# Nanobody design against an FHA domain-containing protein

The target is an FHA domain-containing protein from Chloroflexota.

Target sequence: MSKSNGEISITFMSGPRDGEKIPFDQPGRGKERIITIGRRETCDIHLGSDNQVSRLHARLGCESVEVTASESVTSPYMLQFWLEDGGSRNGTFIEKNPEPIKQRITLRPGTLFRIGRTWLRLDVPLTFDS

Starting nanobody, numbered sequentially along the chain: QVQLVESGGGLVQAGGSLRLSCAVSGRTSSLNAYGWFRQAPGKEREFVAGIEWSTGSTYVADSAKGRFTISRDNAKNSVYLQMDSLKPEDTALYYCAATFAGLNPRTQGDGMWAYWGQGTQVTVSS

Backbone model:
Amino acid sequence: MSKSNGEISITFMSGPRDGEKIPFDQPGRGKERIITIGRRETCDIHLGSDNQVSRLHARLGCESVEVTASESVTSPYMLQFWLEDGGSRNGTFIEKNPEPIKQRITLRPGTLFRIGRTWLRLDVPLTFDS
Amino acid sequence: QVQLVESGGGLVQAGGSLRLSCAVSGRTSSLNAYGWFRQAPGKEREFVAGIEWSTGSTYVADSAKGRFTISRDNAKNSVYLQMDSLKPEDTALYYCAATFAGLNPRTQGDGMWAYWGQGTQVTVSS
Repeated sequence: MSKSNGEISITFMSGPRDGEKIPFDQPGRGKERIITIGRRETCDIHLGSDNQVSRLHARLGCESVEVTASESVTSPYMLQFWLEDGGSRNGTFIEKNPEPIKQRITLRPGTLFRIGRTWLRLDVPLTFDS
Repeated sequence: QVQLVESGGGLVQAGGSLRLSCAVSGRTSSLNAYGWFRQAPGKEREFVAGIEWSTGSTYVADSAKGRFTISRDNAKNSVYLQMDSLKPEDTALYYCAATFAGLNPRTQGDGMWAYWGQGTQVTVSS
């Protein structure tokens, strides 16, 4: 398997794939990467066995955004994440909230979300130290 | 992985009692609530009772109110269902389940529950 240290990943938190991680490369500086989630085979996260998932159910975005604050940091770019329902039949849910998301929302690393019967978690590596 | 193992099922006379146990193991820190579902032959799996781990708040389906009590034991990482005044219509396969969601009317559907046990059979004879 390739090295995945420092990679963004989506972790399955339920179902037959529980514990599986799907790694994704970070976007280039100032760029955005969009991860599609759905029952269609062409989605980046393919949930084909979950009959409550729409074909193009949701999108997860990862954006490399320039830090404009006047601060001394090791990198002038930081990652921002968002989650958006794609017009699904059953909705997209985050953590304990019983209401489906109604618009694009900012997603924090470690946040759990549910699509159909499938629970997922956004994992982002933290800075390593000695 | 999170694992749920039920025990305590069996054959009991109508009007009797049983106590079901669910031993919980694995990574449980993100799980918010635990509960019991049951499925009788030819029927859909239905919610019976649930408990939010951090608060101890409970929720019991109408069919079980006044007869069934859900509880937890922090030290043993276990959830219990005390079933009293059992009726033949309580005959079913009983499943322990866990979820990341909060308990409310919308979390009573089985699709929101992330982990499931294998089930323990309860049979109530007339």

Every structure here, and every gain, loss or lack of change, is a computational estimate rather than a measurement.

## CDR3 and the target loops around K96 and M13

The first variant combines A101L and G102P in the binder's CDR3. A101 rests against target W119, while G102 grazes target K96. The pair is far inferior by the score, so the starting design remains the template. No reliable placement on the target emerges. Leucine may crowd W119, or proline may distort the loop, but the two effects cannot be separated.

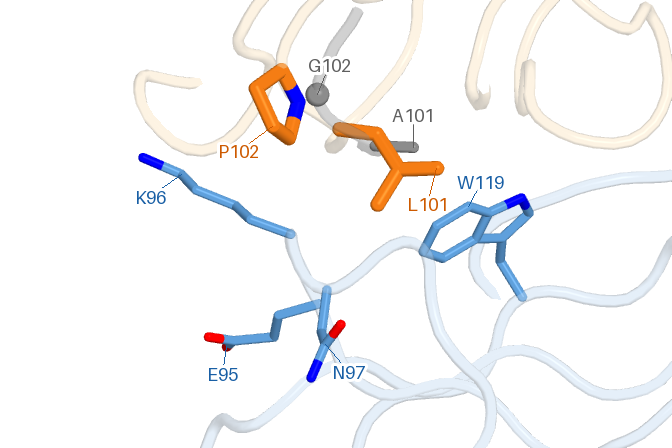
Binder mutations A101L and G102P near target K96 and W119, with old side chains in gray, new ones in orange and target residues in blue. Only one of the repeated predictions is pictured each time, with dashes for its possible hydrogen bonds; the text follows the consensus of the predictions, so the two can differ.

R106Y replaces a CDR3 arginine that lightly brushes target P98 and E99. Predicted binding is essentially unchanged, and the template keeps arginine. The tyrosine makes no lasting contact with the target, which suggests that neither side chain contributes much from this peripheral position.

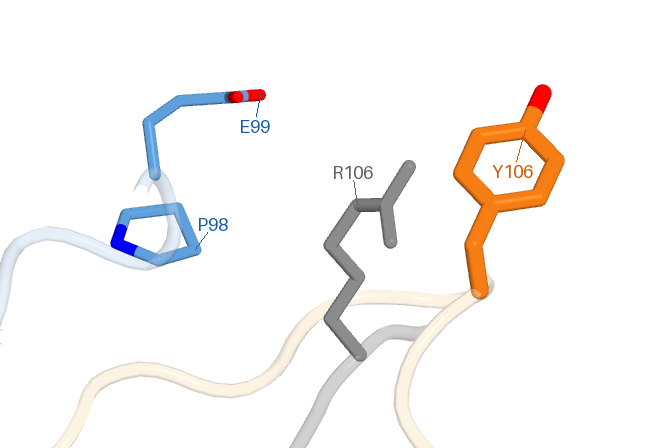
Binder mutation R106Y beside target P98 and E99.

Y115F removes the hydroxyl from a CDR3 tyrosine that lies against target D18 and hydrogen-bonds to both D18 and the backbone of target M13. This variant is predicted to bind more tightly and becomes the template. F115 makes only glancing contact with target M13, S14 and D18, so the contacts do not explain the gain. Possibly the ring is the useful part, and the tyrosine's hydrogen bonds do not repay the cost of taking its hydroxyl out of water.

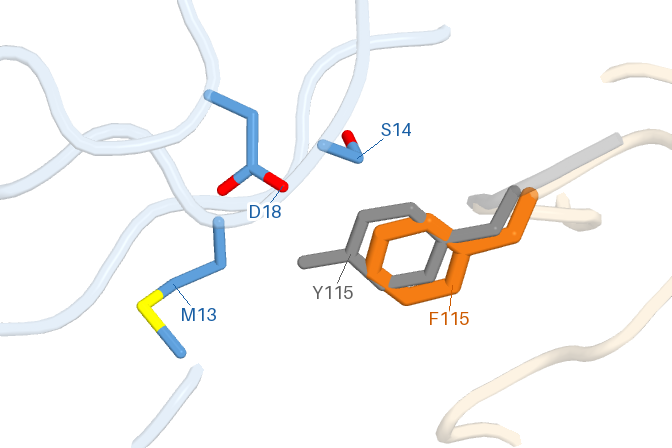
Binder mutation Y115F with target M13, S14 and D18.

N104G strips the side chain from a CDR3 asparagine that sits against target P98. Predicted binding is much weaker, and N104 stays. The variant cannot be positioned with any certainty. Glycine probably both gives up the contact with the proline ring and makes the loop more flexible.

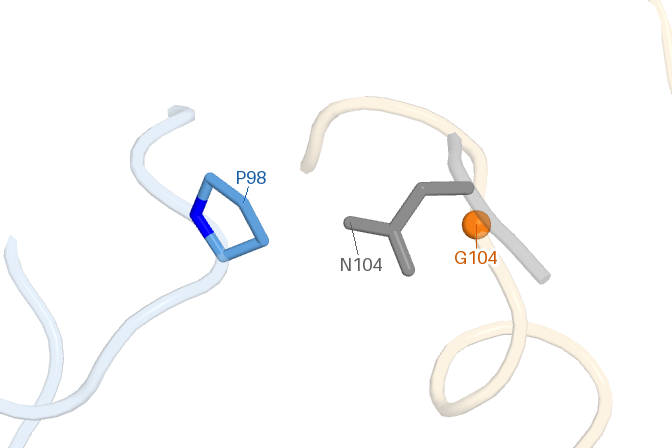
Binder mutation N104G near target P98, overlaid on the template's pose.

## The M13, L112 and W119 patch and its rim

R27S and F100L come together. In the binder's CDR1, R27 forms a salt bridge with target D18, while F100 in CDR3 nestles against target M13, L112 and W119. By the score, the result is far inferior, and neither mutation is kept. The modelled complex has no dependable arrangement. Serine cannot form the salt bridge and leucine offers less hydrophobic surface, so either change could be responsible.

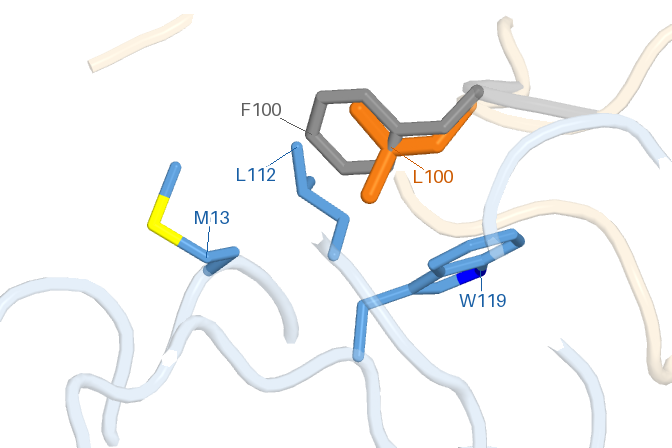
Binder mutation F100L among target M13, L112 and W119, overlaid on the template's pose.

The next variant pairs F100R with A114I. Binder F100 covers the same hydrophobic patch, and A114, also in CDR3, touches target W119. The variant is predicted to bind far more weakly and is dropped. Its position on the target is uncertain. Arginine would bring a charge onto a nonpolar surface, and branched isoleucine may not fit where alanine does, though neither effect is isolated.

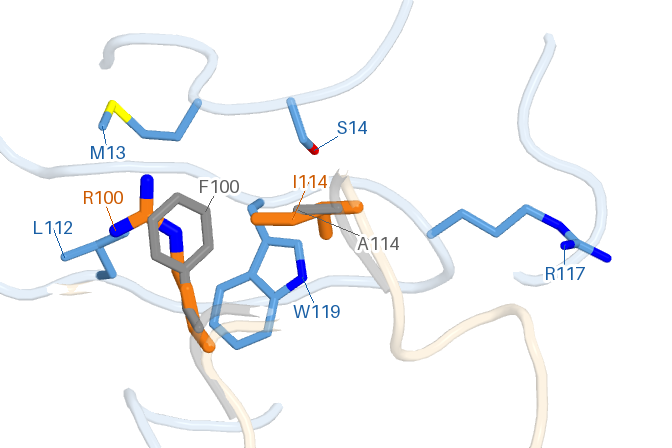
Binder mutations F100R and A114I near target M13, L112 and W119, overlaid on the template's pose.

F115V puts a short, branched side chain in place of the binder ring that skims target M13, S14 and D18. It proves far inferior by the score, leaving F115 in the template. Valine holds no consistent contact, and the binder shifts on the target. A flat ring with enough reach may help seat the binder even when its contacts look light.

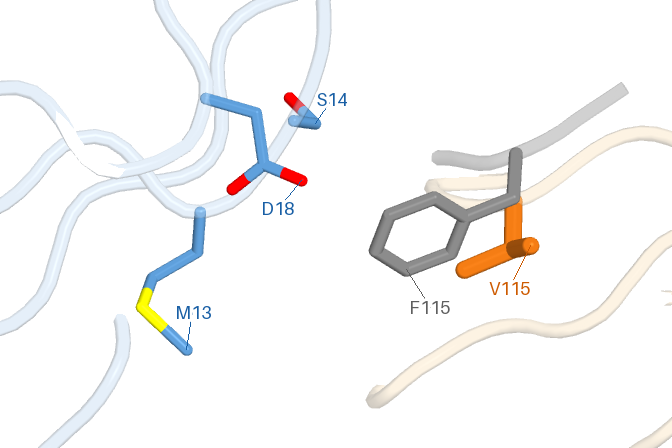
Binder mutation F115V with target M13, S14 and D18.

F100D and G102S change two nearby CDR3 residues. F100 lies on the hydrophobic patch, and in the current template the backbone of G102 hydrogen-bonds to the backbone of target K96. Much weaker binding is predicted, and the template stands. No convincing bound arrangement is found. Burying aspartate against nonpolar residues is likely costly, and serine may disfavor a backbone shape open to glycine, but the share of each is unknown.

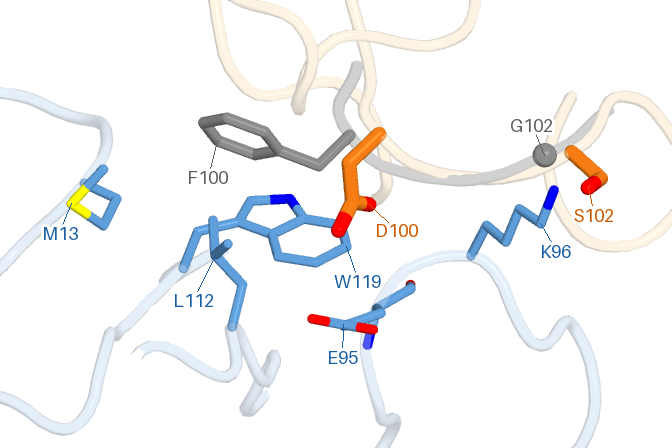
Binder mutations F100D and G102S near target M13, K96, L112 and W119, overlaid on the template's pose.

G111A adds a methyl group to a CDR3 residue in faint contact with target Q52, R114, G116 and R117. The variant is superior by the score and takes over as the template. A111 touches the same residues just as lightly, so new contacts do not account for the result. Alanine restricts the backbone more than glycine and may hold the loop nearer its bound shape.

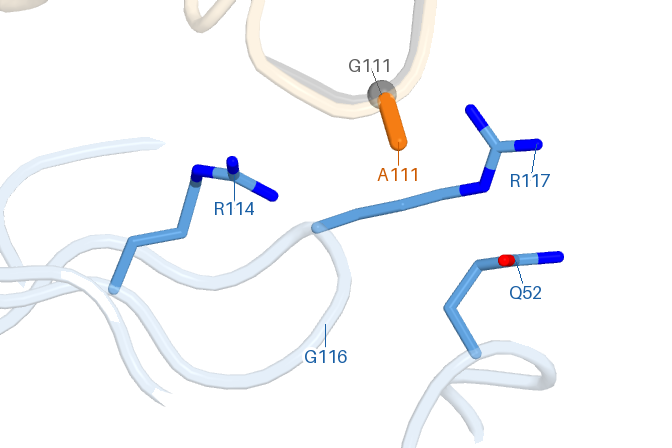
Binder mutation G111A with target Q52, R114, G116 and R117.

F100L now appears alone, replacing the binder ring that meets target M13, L112 and W119. This variant is predicted to bind much more weakly, and F100 is retained. The binder again lacks a trustworthy placement, showing that this mutation does the damage without any need for R27S. Hydrophobicity alone seems insufficient: the patch probably needs the breadth and flat face of phenylalanine.

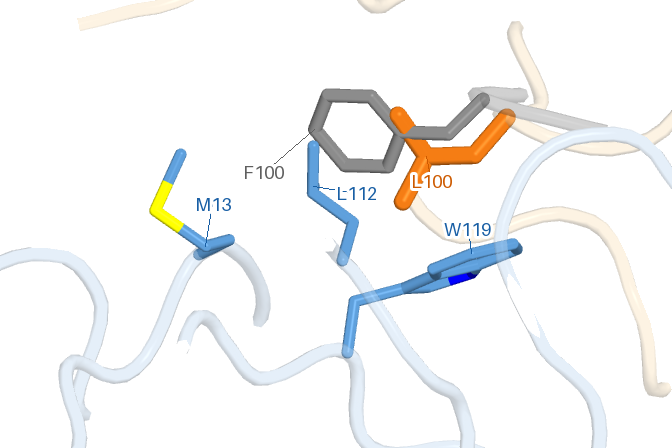
Binder mutation F100L beside target M13, L112 and W119, overlaid on the template's pose.

## Target P98 and the M13 backbone

T107S and F115H alter separate parts of CDR3. T107 leans on target P98, while F115 sits loosely by target M13, S14 and D18. Tighter binding is predicted, and both mutations enter the template. S107 only grazes P98, whereas H115 hydrogen-bonds to the M13 backbone. Histidine keeps a flat ring while adding a polar nitrogen, a plausible source of the gain, although the serine may also contribute.

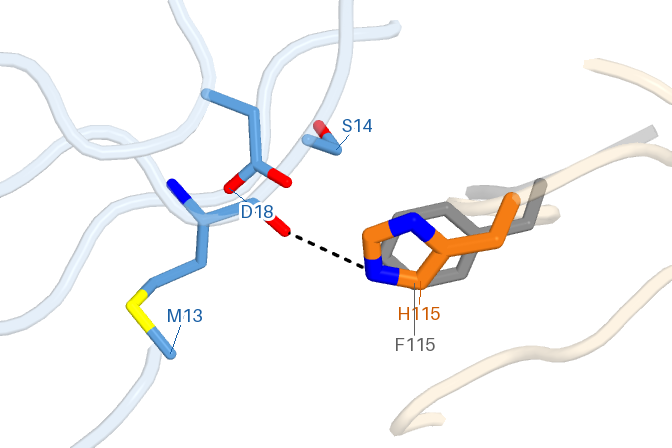
Binder mutation F115H with target M13, S14 and D18.

## The target segment from R114 to W119

A111G returns glycine to the binder position where alanine brushes target R114, G116 and R117. The reversal is inferior by the score, so alanine stays. G111 keeps those light contacts and also skims target Q52, but binder N104 no longer rests on target P98. That distant loss fits the idea that alanine steadies the loop as a whole.

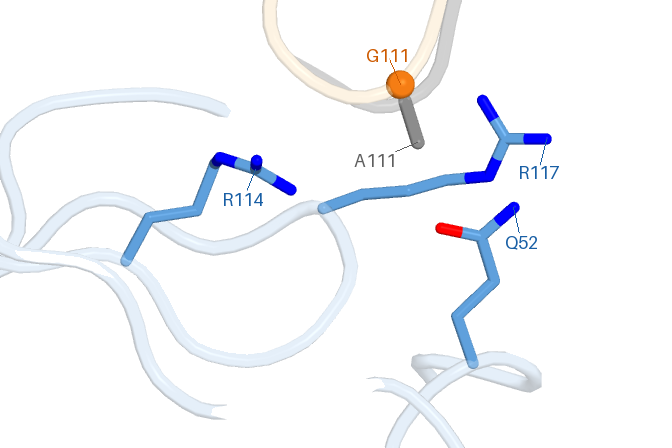
Binder mutation A111G near target Q52, R114 and R117.

D110L exchanges the CDR3 aspartate that forms a salt bridge with target R117 for a nonpolar residue. The variant is about level with the template by the score and is not carried forward. L110 only just reaches R117. Elsewhere, binder M112 loses its packing against target R114, and binder R27 comes close to the like-charged target R121. The contacts do not explain why this costs so little, although salt bridges exposed to water often add little net stability.

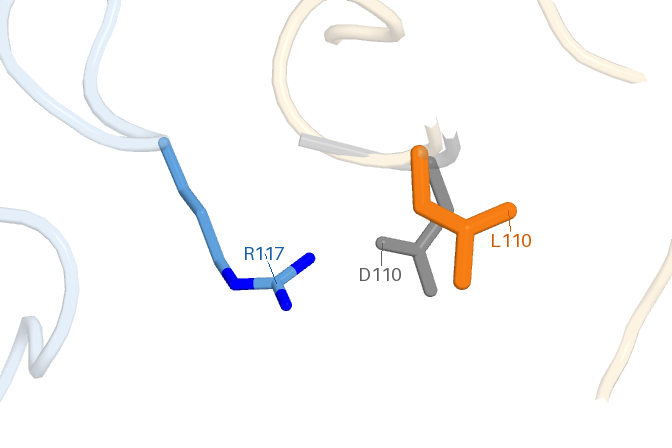
Binder mutation D110L beside target R117.

M112F replaces a CDR3 methionine that lies along target R114 and makes a backbone hydrogen bond to target W119. It is predicted to bind more weakly, and methionine remains. F112 preserves the hydrogen bond but settles against W119 instead of R114. Binder R106 gains contact with target P98, while target K96 loses both its packing with binder N32 and its backbone hydrogen bond with binder G102. The rigid ring may nudge the binder away from K96, where flexible methionine fits without doing so.

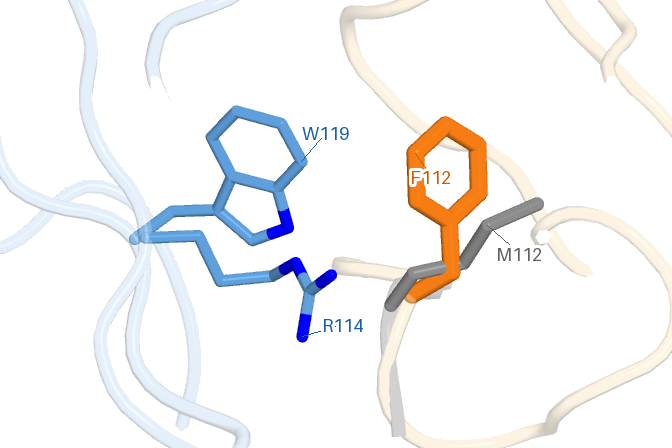
Binder mutation M112F with target R114 and W119.

Another variant combines L103S with M112F. In CDR3, L103 has no persistent target contact, while M112 engages target R114 and W119. The combination is far inferior by the score and is discarded. S103 also makes no stable contact, and F112 again lies against W119 with its hydrogen bond intact. Binder Q108 gains contact with target P98, but the same K96 interactions disappear, along with the packing of binder A101 on W119. Since the loss exceeds that from M112F alone, L103 may support the loop from within, at least when F112 is present.

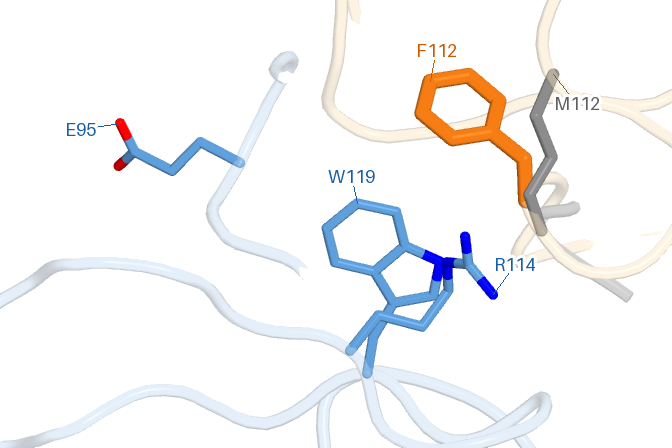
Binder mutation M112F near target E95, R114 and W119.

## The whole interface

The best design carries T107S, G111A and Y115H, the last reached by way of phenylalanine. It is far superior to the starting nanobody by the score, and its interface is modelled with confidence.

Final sequence: QVQLVESGGGLVQAGGSLRLSCAVSGRTSSLNAYGWFRQAPGKEREFVAGIEWSTGSTYVADSAKGRFTISRDNAKNSVYLQMDSLKPEDTALYYCAATFAGLNPRSQGDAMWAHWGQGTQVTVSS

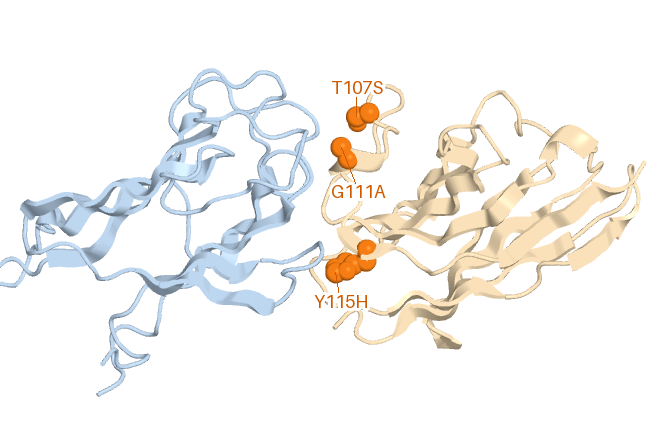
The final complex, with the target in pale blue, the binder in pale orange and side chains that differ from the start as orange spheres.

The predictions favor a binder whose CDR3 covers the target's M13, L112 and W119 patch with phenylalanine at position 100. Small alanines at binder positions 101 and 114 flank W119, though their replacements are tested only in pairs. Binder position 112 favors flexible methionine over phenylalanine beside target R114. Position 115 favors a ring, and the best design uses histidine to hydrogen-bond to the target M13 backbone.

Loop shape also appears to matter. The predictions favor alanine over glycine at binder position 111, keeping binder N104 against target P98, and preserving the contacts of binder N32 and G102 with target K96. Binder positions 106 and 110 each tolerate the one substitution tried.

The changes to avoid in the binder, by these predictions, are aliphatic or charged residues at 100, valine at 115, a bulky ring at 112 and glycine at 104 or 111. Even a residue with no direct target contact, such as binder L103, may be worth preserving for its support of the loop.